# Designing a minibinder for a Janthinobacterium HEPN protein

A lysine on one of the target's helices offers a binder both a hydrocarbon stem to lie against and a positive tip to pair with. The target is a RiboL-PSP-HEPN domain-containing protein from Janthinobacterium, and the binder is a 63-residue miniprotein. All structures and binding outcomes here come from computation, not measurement.

Target sequence: MEELVEPDNICELDIRAGMFGWSPRERHALVSSVDIVETVPEAVQRLLMTAKNLVVFSCFHYPFNMVAAQTAFSAIELAVRLRSEADGLSGNLRGLHDSMQRAINQKWIADDATLSRPLRQQQVVSPEAGLTYVEVPAAEQFVEVLGKVFPKYRNEMAHGSSIMDNLGADMVLDANRIINQIFRQTPVSNALP

Starting binder: GIKVIGSDFVKDKDGNWYILNLIIDEDPPEPIYYYILKNLDTGEITRYLLTKEEYEELKARLQ

Structure prediction before any mutation:
């Protein structure tokens, strides 16, 4: 069970960070590896920067790893809403799935050199039988895979059930790359509070 | 200690999505290699031991 950190222990590394090989210097370098494009609206930039800081501070409190991912997903939702408003698109977006589908369908995001790491689709025979690789005749685009798995990952975190994972930084960086694509051609920062 | 070497989203033949974590446990005198799958719909987690050769193959595929 998590406990409230005592003031004298705030700067102590979480033992779980050692299990993943995390350090503050390493985490900072990692989240610095992708810049936030200046055309991204300021409100979205603030959420992304908060998520990046949560990754760094997860060295001191491991659960910030999951909060960072949640914050990054919220940044995607905000980005899509703001771009939709700027483009005059109607319709309420209900959650991360709708937001990702809007961005994909509008072609605001696509696999390219700035958001390129197409995932190979792997076939898992069963959890009991283990992982087997089957040659996949056509790989899904990376953005389409993310559109399917990001909402599922968010829902898993919302259930409070977790085995530790090392995905928070990856989610923040993927979200940063997605958001950069959303705003490369449409600056909307002056339309935000 | 225990280190997560790589992670990915993987799909089974039935279309179920999982988080895969590739792990090495260096605490024992001989390292233990394994991966875990976390079902993104149910939250169920399973662990699968690997030989060193299987570990190296999966590690290469995750890069």

In the starting model that lysine, target Lys152, meets binder Trp17, Leu40 and Asp41. Nearby, binder Phe9 and Ile19 cover a hydrophobic patch, while binder Leu20 and Tyr35 rest on target Leu131. Each trial is compared with the parent sequence, meaning the best design so far.

## The charged rim and the first two strands

Trial 1 changes binder lysine 11 to arginine in strand 1 and aspartate 41 to glutamate in a loop, giving a comparable predicted binder. Arg11 keeps the salt bridge to target Glu140 and shifts a backbone hydrogen bond from target Val124 to Gln122, but lies near the like charge of target Lys148. Glu41 still pairs with target Lys152. Conserving both charges may explain the tie, and neither change is kept.

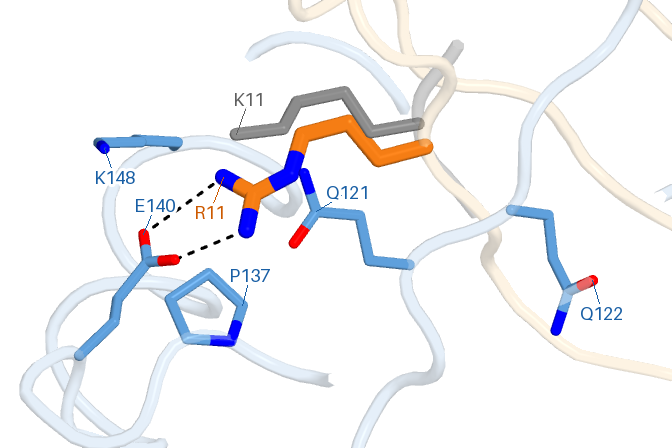
Binder lysine 11 (gray) to arginine (orange), with target Gln121, Gln122, Glu140 and Lys148 in blue. Only one of the repeated predictions is pictured each time, with dashes for its possible hydrogen bonds; the description keeps to bonds found in a majority of the models.

Trial 2 changes isoleucine 2 to proline in strand 1. The variant is an equivalent predicted binder, so the parent sequence stands. Either residue only grazes target Met19.

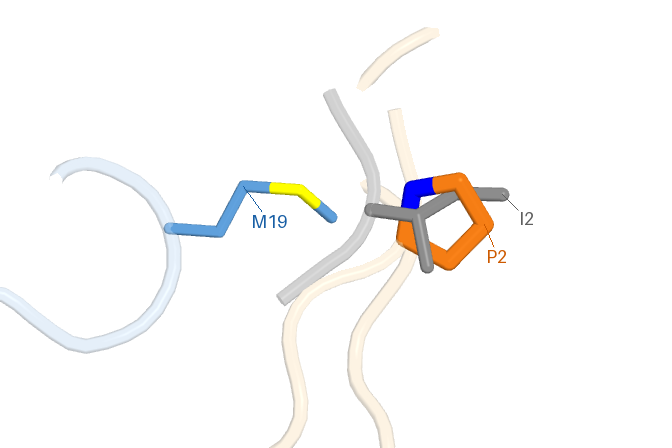
Isoleucine 2 to proline beside target Met19, with the old binder laid onto the new pose.

In trial 3, tyrosine 18 to tryptophan in strand 2 yields a similar predicted binder. Tyrosine lies against target Pro127, whereas tryptophan finds no consistent partner, which suggests that this contact is dispensable. Tyr18 stays.

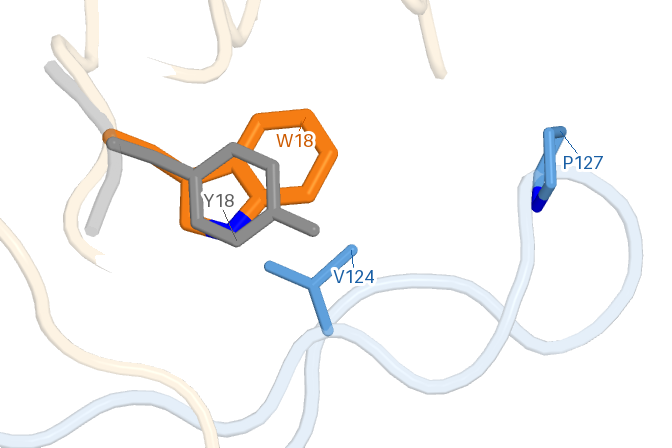
Tyrosine 18 to tryptophan, with target Val124 and Pro127.

Trial 4 changes lysine 3 to tyrosine in strand 1 and produces a better predicted binder. Lysine hardly reaches target Met19, but the ring settles against both Ile15 and Met19, nonpolar side chains that probably suit it better than a charge. Binder Ser7 also gains a hydrogen bond to target Asn166, while packing on target Phe20 and Leu167 loosens. Tyr3 enters the parent sequence.

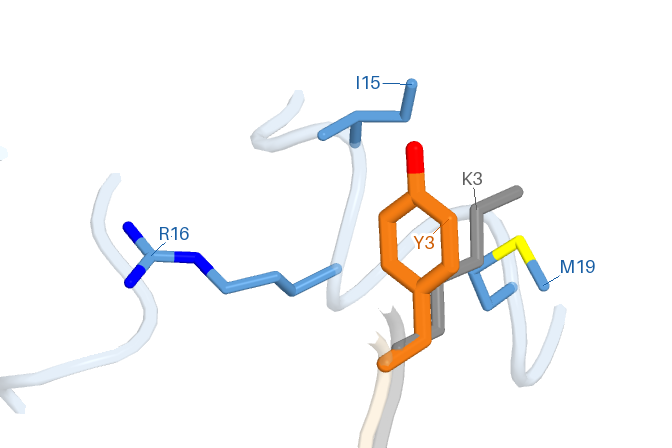
Lysine 3 to tyrosine near target Ile15, Arg16 and Met19, with the old binder laid onto the new pose.

Next door, trial 5 changes valine 4 to tyrosine, making a poorer predicted binder. Valine only skims the target, while tyrosine presses against its Ile163 and Met164. The added contacts do not explain the decline, and the change is dropped.

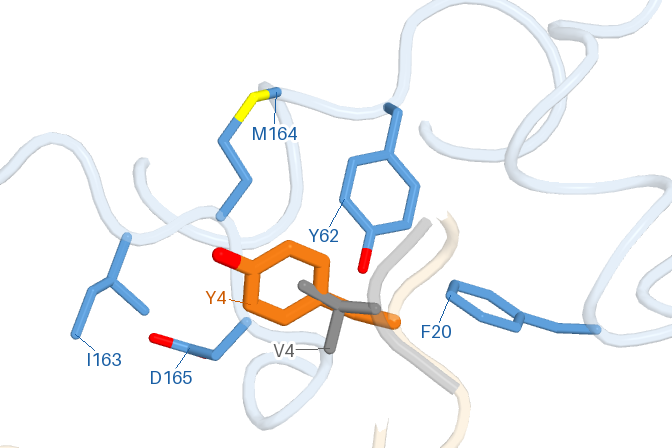
Valine 4 to tyrosine among target Phe20, Tyr62, Ile163 and Met164.

## The sheet face over target Glu156 and Leu131

Trial 6 pairs isoleucine 36 to tyrosine in strand 3 with leucine 40 to isoleucine in the following loop. The result is a poorer predicted binder and is set aside. In the parent sequence, Ile36 contacts target Ile163, and Leu40 lies along target Lys152 and Glu156. The variant cannot be placed reliably. Extra bulk or altered branching could spoil the fit, but neither change is isolated.

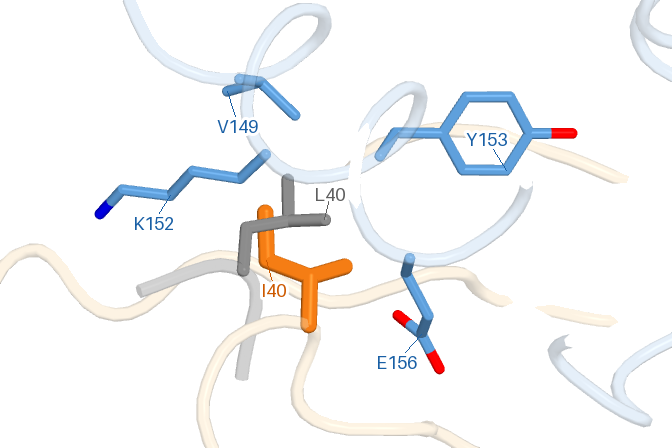
Leucine 40 to isoleucine, with target Val149, Lys152, Tyr153 and Glu156.

Trial 7 changes leucine 20 to arginine in strand 2 and leucine 62 to methionine in the helix, giving a poorer predicted binder. Position 20 trades hydrophobic contact with target Leu131 for a hydrogen bond to Gln123, and position 62 loses a backbone hydrogen bond to target Arg120. Either loss could matter, and both leucines remain.

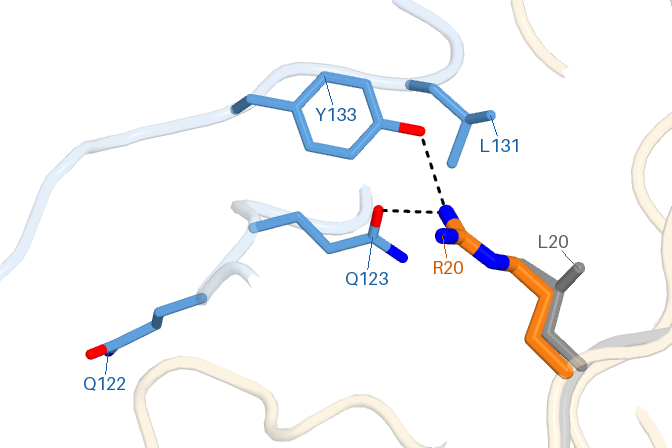
Leucine 20 to arginine near target Gln123, Leu131 and Tyr133.

With lysine 38 to tyrosine in strand 3, trial 8 gives a poorer predicted binder. Tyrosine hydrogen-bonds to target Glu156 and Ser161 and reaches Ile163, but gives up lysine's salt bridge to Glu156. The bridge from binder Asp8 to target Arg120 also disappears. These losses may outweigh the new packing in this background, and the change is not adopted.

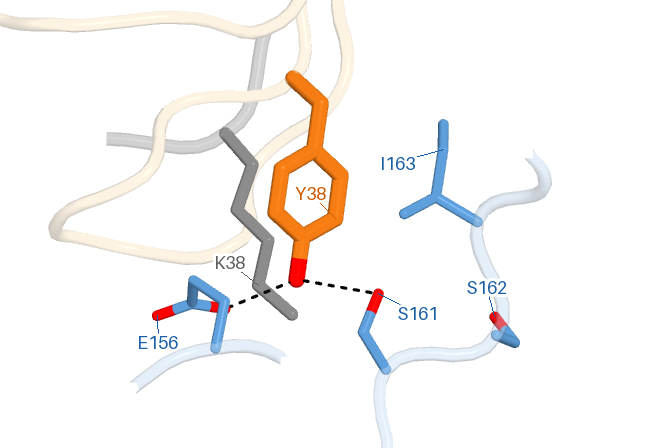
Lysine 38 to tyrosine, with target Glu156, Ser161 and Ile163.

Trial 9 combines tyrosine 3 to tryptophan, leucine 37 to methionine in strand 3, and aspartate 41 to glutamate. This is a poorer predicted binder, so the parent sequence holds. The original residues contact target Ile15 and Met19, Val124, and Lys152, respectively, but the variant's pose is too uncertain to compare. Glu41 is tolerated in trial 1, which casts suspicion on the other changes without settling the cause.

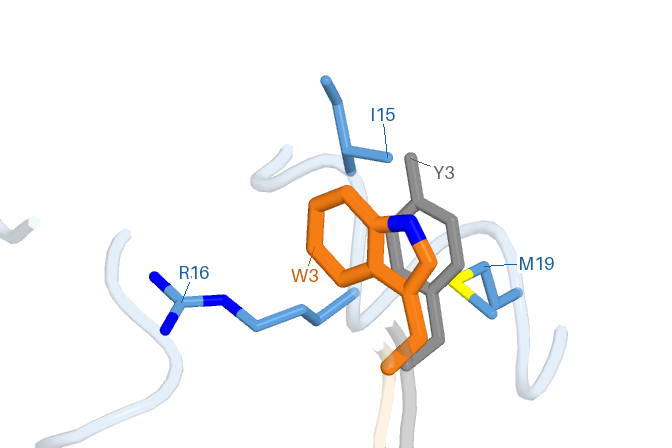
Tyrosine 3 to tryptophan near target Ile15, Arg16 and Met19.

## Along the target strands around Val124

Trial 10 changes lysine 11 to histidine and returns a comparable predicted binder. The salt bridge to target Glu140 goes, and histidine only brushes target Gln123, Val124 and Val125. That bridge therefore seems to contribute little. Histidine is not carried forward.

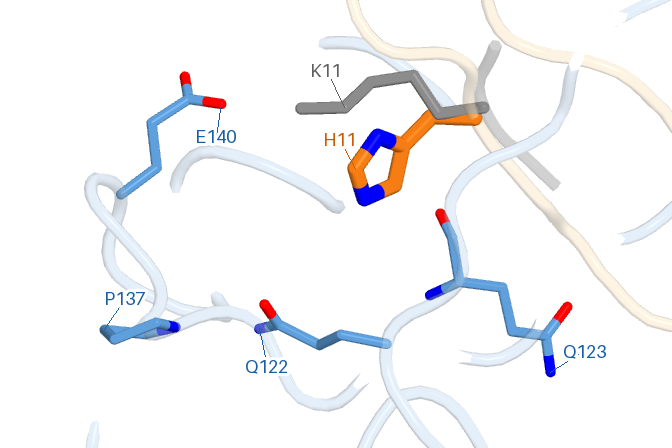
Lysine 11 to histidine, with target Gln122, Gln123 and Glu140.

In trial 11, tyrosine 18 to leucine makes a far poorer predicted binder. Tyr18 has only a glancing contact with target Val124 in the parent sequence, yet the leucine variant has no dependable pose and is discarded. Since tryptophan is tolerated in trial 3, an aromatic ring here may support the binder's own sheet.

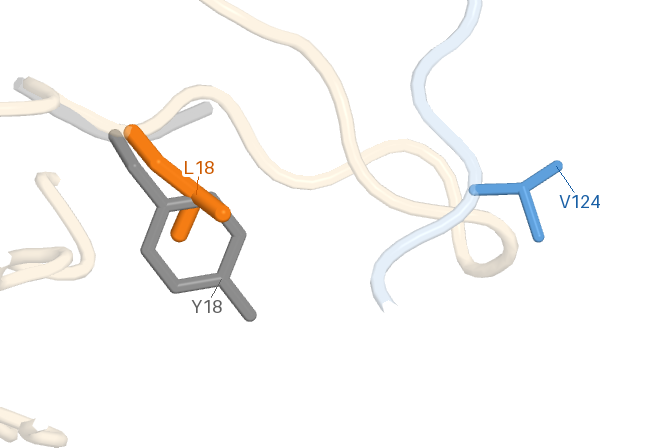
Tyrosine 18 to leucine beside target Val124.

Trial 12 combines valine 4 to tyrosine, lysine 11 to aspartate and lysine 38 to tyrosine. Together they make a far better predicted binder, which becomes the parent sequence. Unlike the loosely placed valine, Tyr4 nestles against target Met19, Phe20 and Met164 and forms a backbone hydrogen bond with Met19. Tyr38 again replaces a salt bridge with hydrogen bonding and packing around target Glu156, and binder Asn21 bonds to the backbone of target Met164. Asp11 lacks lysine's bridge to target Glu140 and only skirts the target strand around Gln123.

Each tyrosine alone gives a poorer predicted binder, and Asp11 is not introduced alone, so no single change earns the credit. They may work together to seat the sheet differently.

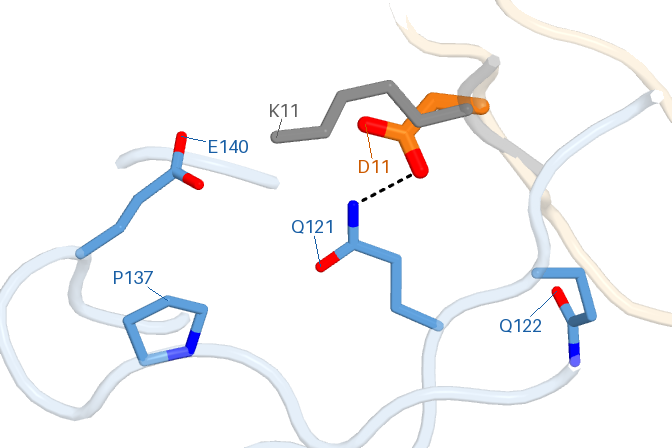
Lysine 11 to aspartate, with target Gln121, Gln122, Pro137 and Glu140.

Trial 13 changes valine 10 to glutamine in strand 1, and a far poorer predicted binder results. Valine scarcely meets target Gln122 and Val124, and the variant has no trustworthy pose, so contacts do not explain the size of the drop. A branched, nonpolar residue may help hold the strand in shape. Val10 is retained.

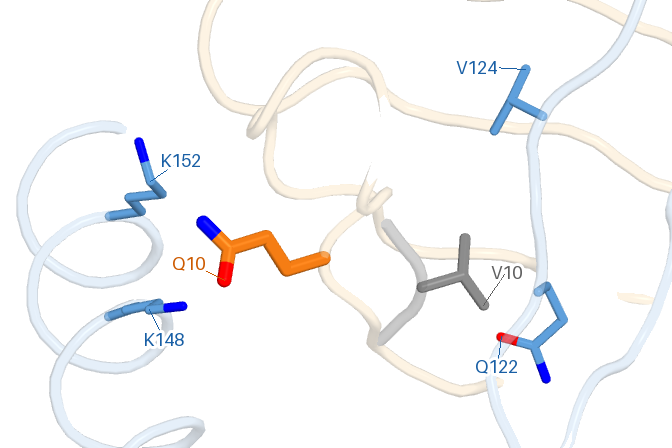
Valine 10 to glutamine near target Gln122 and Val124, with the variant laid onto the earlier design's pose.

Trial 14 changes leucine 58 to methionine and arginine 61 to histidine, both in the helix, giving a better predicted binder. Position 58 moves from target Leu131 and Tyr133 to Gln122. His61 stays against target Tyr133 but loses a backbone hydrogen bond to Arg120. Binder Val10 now reaches target Leu131, and binder Asp11 bonds to target Gln123, so the benefit may lie in a wider repacking. The changes are kept as a pair, their separate effects unknown.

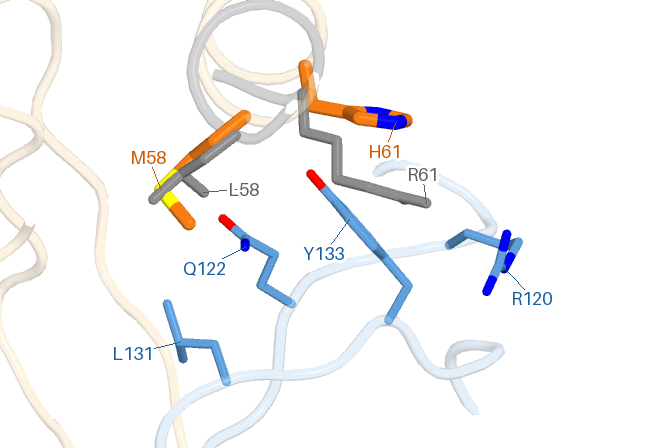
Leucine 58 to methionine and arginine 61 to histidine, with target Arg120, Gln122, Leu131 and Tyr133.

Trial 15, aspartate 11 to threonine, yields a poorer predicted binder. In the current parent sequence, Asp11 forms a salt bridge with target Arg117 and hydrogen bonds with Gln123 and Val124, despite the nearby negative charge of target Glu140. Threonine makes backbone bonds to target Gln123 and Val125 but cannot supply the bridge, and binder Val10 and Met58 lose their packing on target Leu131 and Gln122. These losses plausibly account for the result, and Asp11 stays.

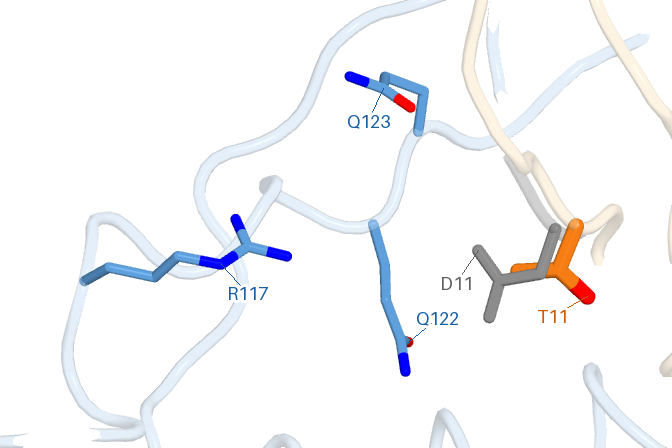
Aspartate 11 to threonine, with target Arg117, Gln122 and Gln123.

## The whole interface

The best design comes from trial 14 and is a far better predicted binder than the start, with a confidently modelled interface. It carries Tyr3, Tyr4, Asp11, Tyr38, Met58 and His61.

Final binder: GIYYIGSDFVDDKDGNWYILNLIIDEDPPEPIYYYILYNLDTGEITRYLLTKEEYEEMKAHLQ

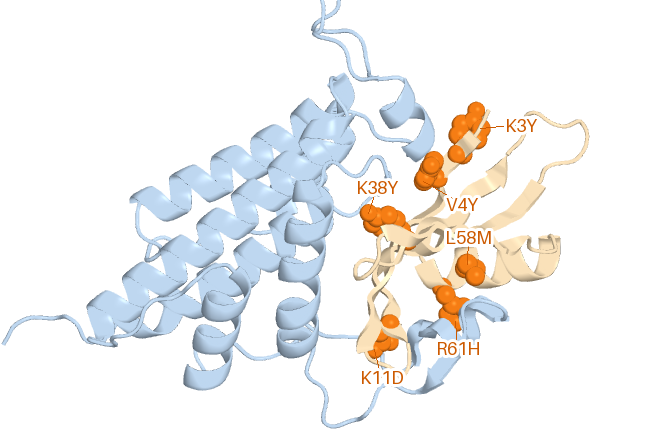
The final complex, with the target pale blue, the binder pale orange and side chains that differ from the start as orange spheres.

The predictions favor a binder with a broad hydrophobic face. Binder Phe9, Trp17 and Ile19 cover the target patch around Val149, Tyr153 and Leu167, although no trial varies them. Binder Val10, Leu20, Tyr35 and Leu37 surround target Leu131, while binder Leu40 and Asp41 offer packing and a negative charge to target Lys152.

Around this face, they favor tyrosine at binder position 3 against target Met19, tyrosines at 4 and 38 together with aspartate at 11, and Met58 paired with His61 against target Gln122 and Tyr133. Position 18 appears to need an aromatic ring.

They argue most strongly against leucine at 18 and glutamine at 10, even though the residues replaced make little contact in their parent sequences. They also disfavor threonine in place of Asp11, either Tyr4 or Tyr38 introduced alone, and the tested combinations that disturb binder Leu20, Ile36, Leu37 or Leu40.